# Designing a minibinder against a bacterial SCP orthologue domain-containing protein

The binder covers a mixed surface on this *Alloscardovia macacae* protein: an arginine-rich helical patch, a small hydrophobic ridge, strands bearing charged side chains, and a proline-rich loop.

Target: MPVIKAEDILEGETALRQWAGLARAAAEQAHTSSERLTIAPRLGRRQMAMAVRYALYMLQLRAPGPGVEVRVAPFAAVKVLDGPKSDPHNLTPPDVIELEPAVWLRLACGITRWDEEREAGHISAMGERDNLSRFLPLPVD

Starting binder, 68 residues: EDVIDELEKILKILEELEDDDAYEYYKYRLKQYRYYLEHGDDSYYRGYPENALERIEKHFDKWIKEQQ

Folding the sequences together gives this model.
């Protein structure tokens, strides 16, 4: 199942660009990394879902594979990176990364770096392969 | 079992709130847990942490609070 339906891609791209614009404006006013780590502009529920899903779709394009499940509750979960499946339907993934929506969107838009969010305790990941830094930020204009 | 019960409660709440986007996510998570209970061969259970129920409750409670 695709993380975002083909008919929703334009909506997702638009939502992500809107979020990125708001977050970048907030980042211009931030004076510390701690302030950047709290940037979380709010869109409507549908818009937040679409921004998250589109960003995960972009990640899947860059890092395809069944190896790691990235969960951004309550909007989406996707498989990324090469690696083994745990079962034929990949419903019990061997590796999981969990991120809150604003954390994911900050990383996707380049507001923060992976190491900053991890050191802040915002990333739930257990394995050494559970590191997305080489695929981030995504090309969000 | 307890995770399944919690996810079913969450889905009822989301259906009543007409939150289709969050509903789809938790529907998927329920499918994952049901599959694990029936077919789980998990010598390496990373996708199903020991505190799964607590994490699901925490994330959902935060979402509901943000909607108010």
């Amino acid at each position: 199942m695709p993380v975002i339906k083909a008919e929703d891609i334009l909506e997702g791209e638009t939502a992500l660009r809107q979020w990125a614009g708001l977050a970048r404006a907030a980042a211009e006013q931030a004076h510390t990394s701690s302030e950047r780590l709290t940037i979380a502009p709010r869109l409507g529920r549908r818009q937040m879902a679409m921004a998250v899903r589109y960003a995960l779709y972009m990640l899947q394009l860059r890092a395809p594979g069944p190896g790691v499940e990235v969960r951004v509750a309550p909007f989406a979960a996707v498989k990324v990176l090469d690696g083994p499946k745990s079962d034929p339907h990949n419903l019990t993934p061997p590796d999981v990364i969990e991120l809150e929506p604003a954390v994911w969107l900050r990383l996707a838009c380049g507001i923060t770096r992976w190491d900053e969010e991890r050191e802040a305790g915002h990333i739930s990941a257990m394995g050494e392969r559970d590191n997305l830094s080489r695929f981030l930020p995504l090309p969000v204009d | 079992e307890d995770v399944i019960d919690e996810l079913e409660k969450i889905l009822k709440i989301l259906e009543e709130l007409e939150d289709d986007d969050a509903y789809e996510y938790y529907k998927y998570r329920l499918k994952q847990y049901r599959y694990y209970l029936e077919h789980g061969d998990d010598s390496y259970y990373r996708g199903y942490p020991e505190n799964a129920l607590e994490r699901i409750e925490k994330h959902f409670d935060k979402w509901i609070k943000e909607q108010q």

All structures and outcomes here come from calculation, with nothing measured at the bench. Each variant is compared with the baseline, the best design up to that point.

## The arginine patch and the rim

The first variant combines Glu66Asp and Gln67Asp, and the predicted effect is strongly negative. In the baseline, binder Gln67 rests against target Arg45, while Glu66 only grazes target Arg42. Aspartates might seem suited to these arginines, but they are shorter and less favorable in a helix. The variant cannot be placed reliably, so the cause is uncertain.

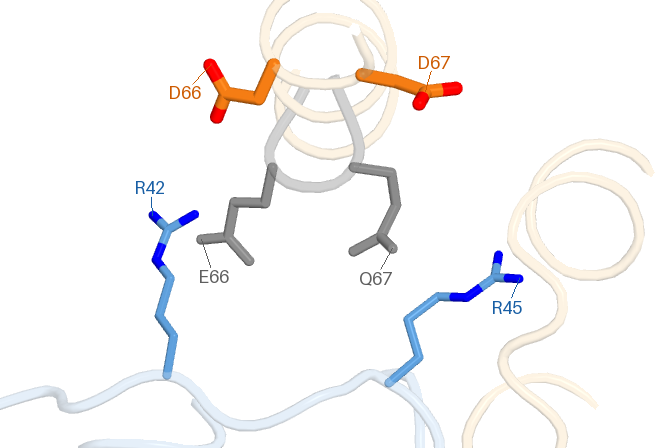
Glu66Asp and Gln67Asp overlaid on the baseline pose near target Arg42 and Arg45, with old side chains gray, new ones orange and target residues blue. In every panel, a dashed line is a polar contact in that particular model; the text counts only contacts that most of the models share.

Asp19Ala, Asp21Asn, Ala22Leu and Arg29Pro together rank far worse. The original aspartates form salt bridges with target Arg45, Arg46 and Arg53, while binder Ala22 meets target Pro74 and Arg29 meets target Arg71. No dependable pose emerges. Proline inside helix 2 is a plausible culprit, since it interrupts backbone hydrogen bonding.

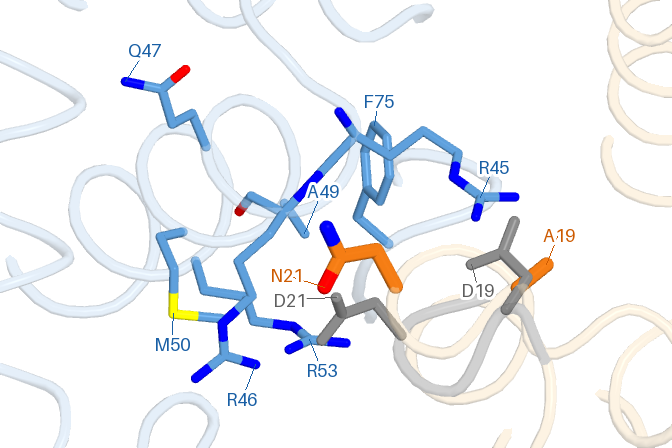
Asp19Ala and Asp21Asn overlaid on the baseline pose near target Arg45, Arg46 and Arg53.

Pairing Arg46Tyr with Glu66Ala gives a large predicted loss. Binder Arg46 lies against target Pro94 and forms a salt bridge with Asp95, which tyrosine cannot reproduce. That may matter more than the marginal contact of binder Glu66, though the variant's binding mode is unresolved.

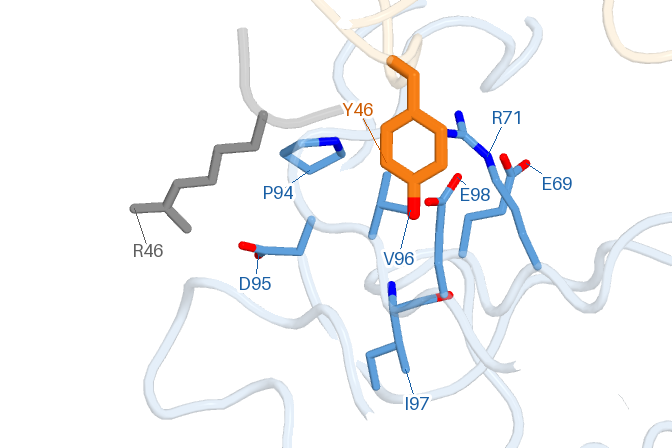
Arg46Tyr overlaid on the baseline pose near target Pro94 and Asp95.

## The ridge and the long loop

Tyr25Ser with Gln32His is strongly disfavored by the calculation. Binder Tyr25 spreads over the target ridge from Ala73 to Ala76, and Gln32 hydrogen bonds to target Glu69 and the Leu91 backbone. The model finds no convincing placement. Serine presumably leaves much of the ridge bare, and histidine may not match glutamine's bonding geometry.

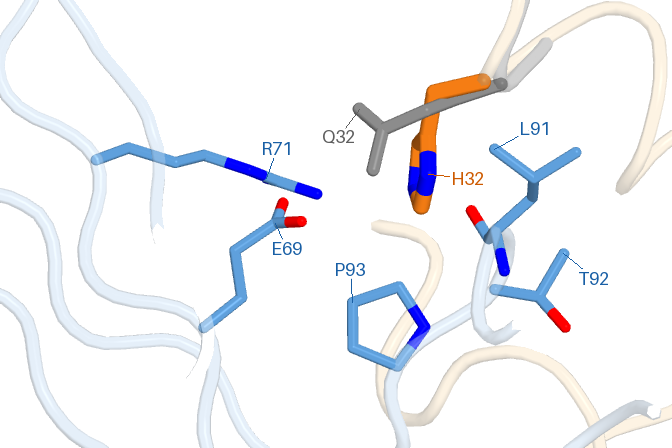
Gln32His overlaid on the baseline pose near target Glu69 and Leu91.

The combination of Tyr26Arg, Arg29Glu, Tyr35Phe and Trp63Phe is predicted to be very damaging. Binder Tyr26 and Trp63 both touch target Pro74, and Tyr35 lies along target Asp87, His89, Leu91 and Thr92. Glutamate at 29 looks like a natural partner for target Arg71, but with several aromatic contacts altered and no trustworthy pose, its own effect is unknown.

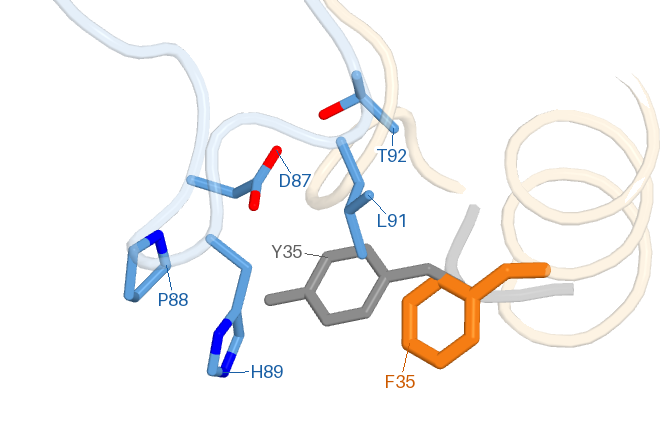
Tyr35Phe overlaid on the baseline pose near target Asp87, His89, Leu91 and Thr92.

## Around target Arg45, Arg53 and the strands

Asp19Gln and Tyr44Arg bring a predicted gain, and both enter the baseline. Binder Gln19 stays against target Arg45 without the salt bridge that aspartate made. Binder Tyr44 only brushed target Pro94, and its replacement has no lasting contact. The contacts do not explain the gain, but the salt bridge appears dispensable.

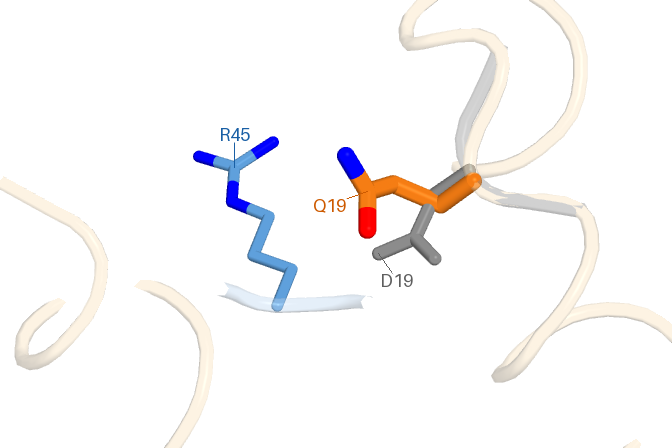
Asp19Gln beside target Arg45.

A variant carrying Tyr28Leu, Tyr48Phe, Lys62Tyr and Trp63Tyr ranks much worse. Binder Tyr28 hydrogen bonds to target Glu69 and Lys79; leucine has no hydroxyl and meets target Asn90 instead. Position 62 loses its salt bridge to target Glu100, and 48 stays out of contact. Binder Tyr63 adds contacts with target Arg45 and Phe75, but the lost polar pairings probably outweigh them.

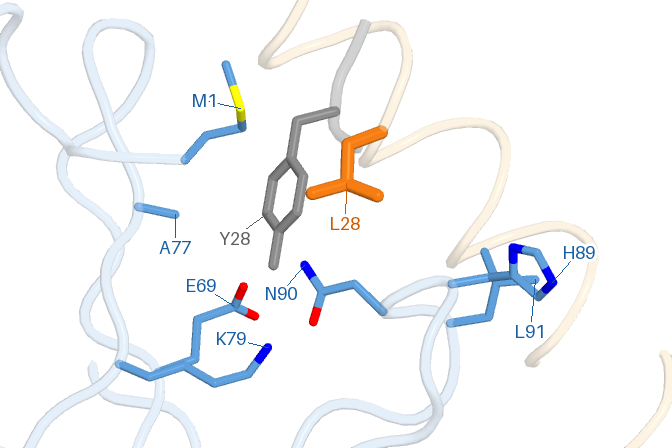
Tyr28Leu among target Glu69, Ala77, Lys79 and Asn90.

For Asp21Gln with Tyr45His, the predicted effect is sharply negative. Glutamine gives up the salt bridges from binder Asp21 to target Arg46 and Arg53, while binder Tyr45 has no regular partner to lose. The missing charge is a tempting explanation, although the modelled pose is too uncertain to check.

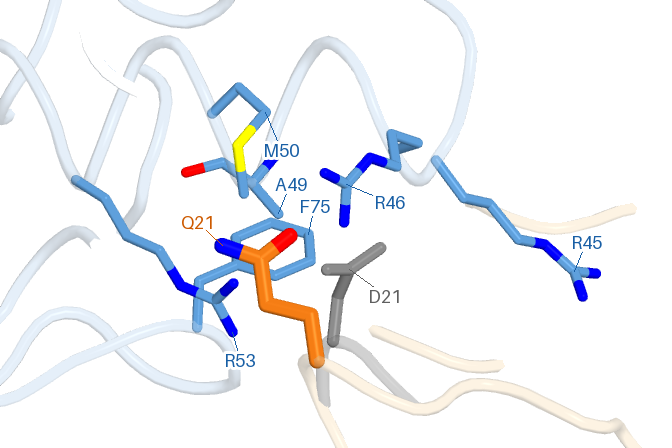
Asp21Gln overlaid on the baseline pose near target Arg46, Ala49 and Arg53.

The same Asp21Gln and Tyr45His, now with His59Gln and Trp63Tyr, are predicted to be advantageous, and all four are carried forward. Binder Gln21 sits against target Ala49 and Arg53, and His45 remains off the interface. Gln59 hydrogen bonds to target Glu98, which histidine scarcely reached, and Tyr63 extends its contact from target Pro74 to Phe75. The two added swaps reverse the previous outcome, though their shares cannot be separated. A charge at 21 is evidently not essential.

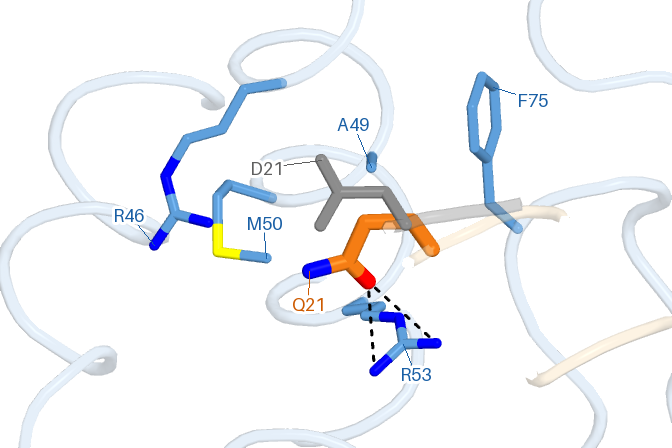
Asp21Gln beside target Ala49, Arg53 and Phe75.

## Helix 2 and its flanks

Arg29Gln plus Tyr35Phe produces a large predicted loss. Binder Gln29 replaces a like-charge encounter with a hydrogen bond to target Arg71, which looks attractive. However, Phe35 loses tyrosine's hold on target Asp87, Leu91 and Thr92, and binder Tyr25 slips off target Phe75. The hydroxyl at 35 may help seat the ring on this polar loop, but either swap could be responsible.

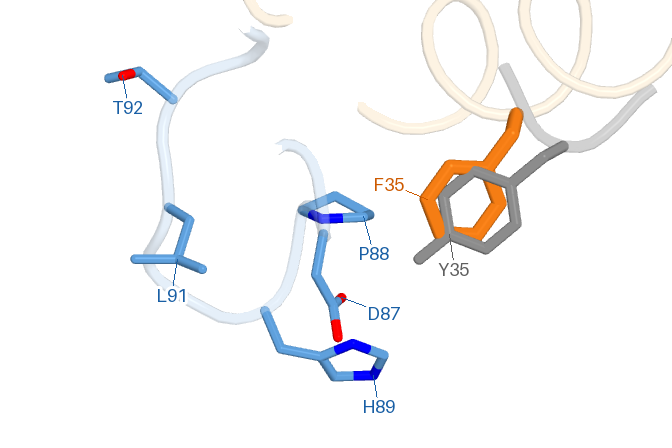
Tyr35Phe beside target Asp87, Leu91 and Thr92.

With Glu6Leu, Gln19Leu and Asp42Pro, the design ranks better and becomes the baseline. Binder Leu19 keeps the contact with target Arg45, whose hydrocarbon stem can suit a nonpolar neighbor. Elsewhere, binder Gln21 picks up target Arg46 and Phe75, and binder Arg46 settles against target Pro94. Positions 6 and 42 make no persistent target contact, so any contribution from them is probably indirect.

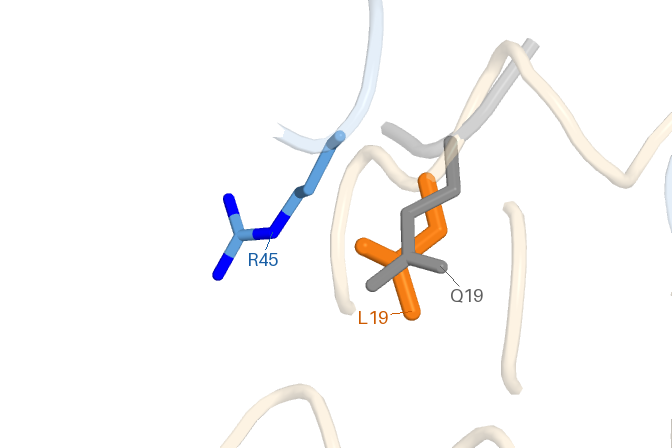
Gln19Leu beside target Arg45.

Gln21Ile, Lys31Glu and Glu66Tyr are predicted to be tolerated, ranking about level, so the baseline stays. Binder Ile21 touches target Ala49, Arg53 and Phe75 but loses the hydrogen bonding to Arg53, and Glu31 largely lets go of target Leu91. Binder Tyr66 gains contacts with target Arg42, Leu43 and Arg45, while binder Tyr48 and Gln67 lose hydrogen bonds. The gains and losses may simply cancel.

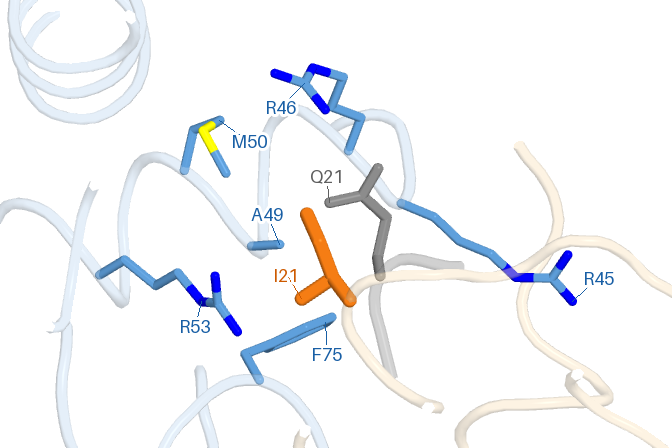
Gln21Ile beside target Ala49, Arg53 and Phe75.

The calculation heavily disfavors Lys31Tyr with Arg55Ser. Binder Lys31 rests on target Leu91, whereas tyrosine only skims Pro88 and His89. Serine at 55 loses arginine's salt bridge to target Glu98 and hydrogen bond to Ser124, and binder Tyr28 and Tyr35 also shed contacts. Since the previous variant weakened the Leu91 contact without an overall cost, position 55 is the likelier suspect.

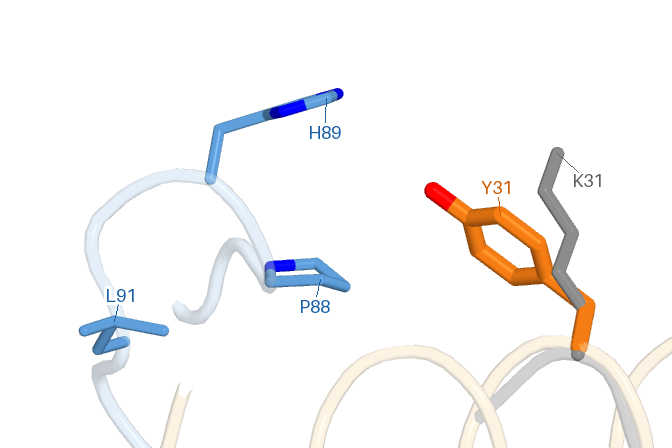
Lys31Tyr near target Pro88, His89 and Leu91.

## Target Arg71 and the neighboring loop

Tyr26Leu, Arg29Ala and Tyr35Trp rank far below the baseline. They remove a ring from target Pro74, shorten the side chain facing Arg71, and put a bulkier ring where tyrosine meets Asp87, Leu91 and Thr92. Any of these could spoil the fit, and no reliable complex is available to tell them apart.

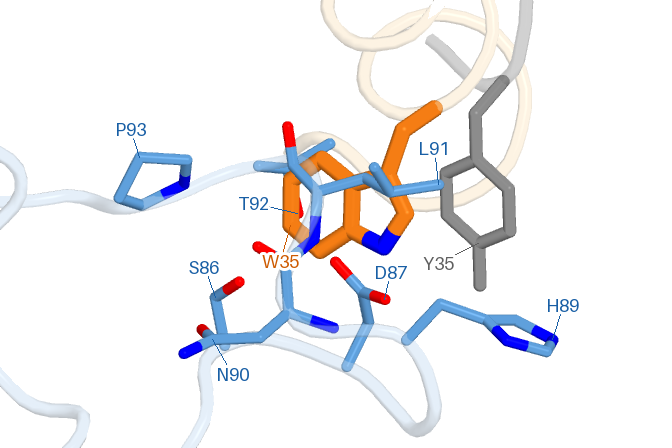
Tyr35Trp overlaid on the baseline pose near target Asp87, Leu91 and Thr92.

Leu19Gln, Arg29Trp, Gln32His and Tyr35Met are together predicted to be highly damaging. Glutamine at 19 served in earlier baselines, which points toward the other swaps. These alter successive turns of helix 2 facing target Arg71, Glu69 and the Leu91 loop. The variant's placement is doubtful, so its new contacts are unknown.

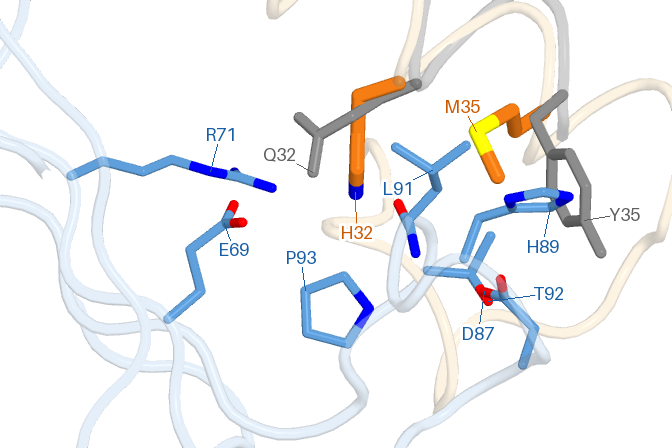
Gln32His and Tyr35Met overlaid on the baseline pose near target Glu69, Asp87 and Leu91.

Arg29Met, Arg46Thr and Glu66Gln give a steep predicted loss. Binder Met29 still touches target Arg71, Thr46 meets target Met126 instead of Pro94, and position 66 remains marginal. Binder Tyr28 loses its hydrogen bond to target Lys79, Tyr25 leaves target Ala77, and Lys31 leaves target Leu91. This suggests a slight shift of helix 2, which removing the like-charge pair does not offset.

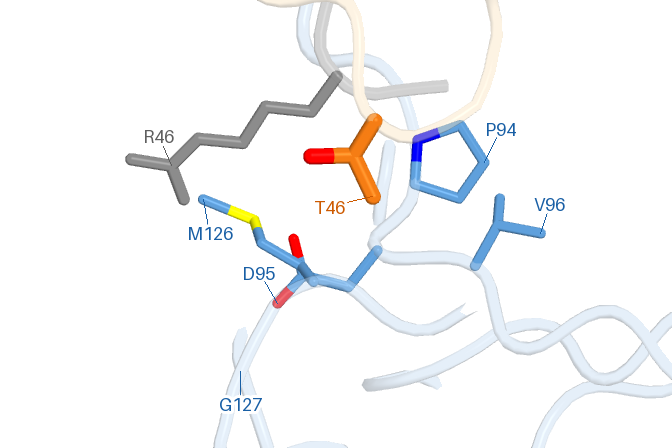
Arg46Thr near target Pro94 and Met126.

## What this surface wants

The best design carries Glu6Leu, Asp19Leu, Asp21Gln, Asp42Pro, Tyr44Arg, Tyr45His, His59Gln and Trp63Tyr. It ranks far better than the start and has a confidently predicted interface.

Final binder: EDVIDLLEKILKILEELELDQAYEYYKYRLKQYRYYLEHGDPSRHRGYPENALERIEKQFDKYIKEQQ

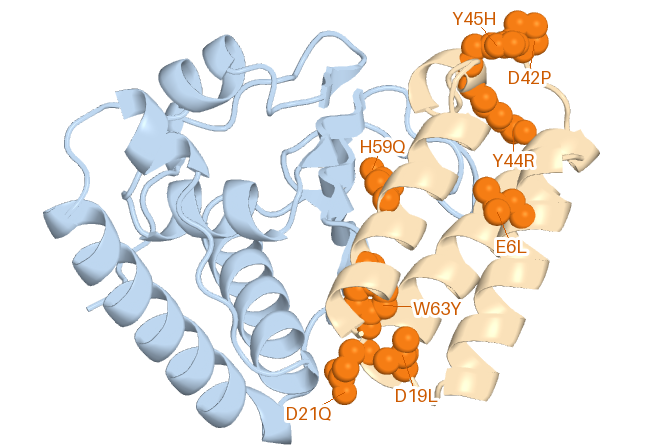
The final complex, with the target pale blue, the binder pale orange and side chains that differ from the start as orange spheres.

Because swaps always come in groups, the preferences at single positions are inferences. The predictions favor aromatic cover for the target's ridge around Pro74 and Phe75, supplied by binder Tyr25, Tyr26 and Tyr63. They also favor keeping binder Tyr28 and Gln32 as hydrogen-bond partners for target Glu69, and Tyr35 against the Leu91 loop.

Target Glu98 and Glu100 suit long positive or polar side chains, here binder Arg55, Gln59 and Lys62. The target's arginine patch does not seem to need matching acids: the favored design has leucine at 19 and glutamine at 21 and 67.

The predictions argue against shrinking the central tyrosines, removing their hydroxyls, or replacing binder Arg46 beside target Pro94. Be wary, too, of changing binder Arg29 just because it faces target Arg71, since every variant that replaces it ranks far worse, albeit always with other swaps.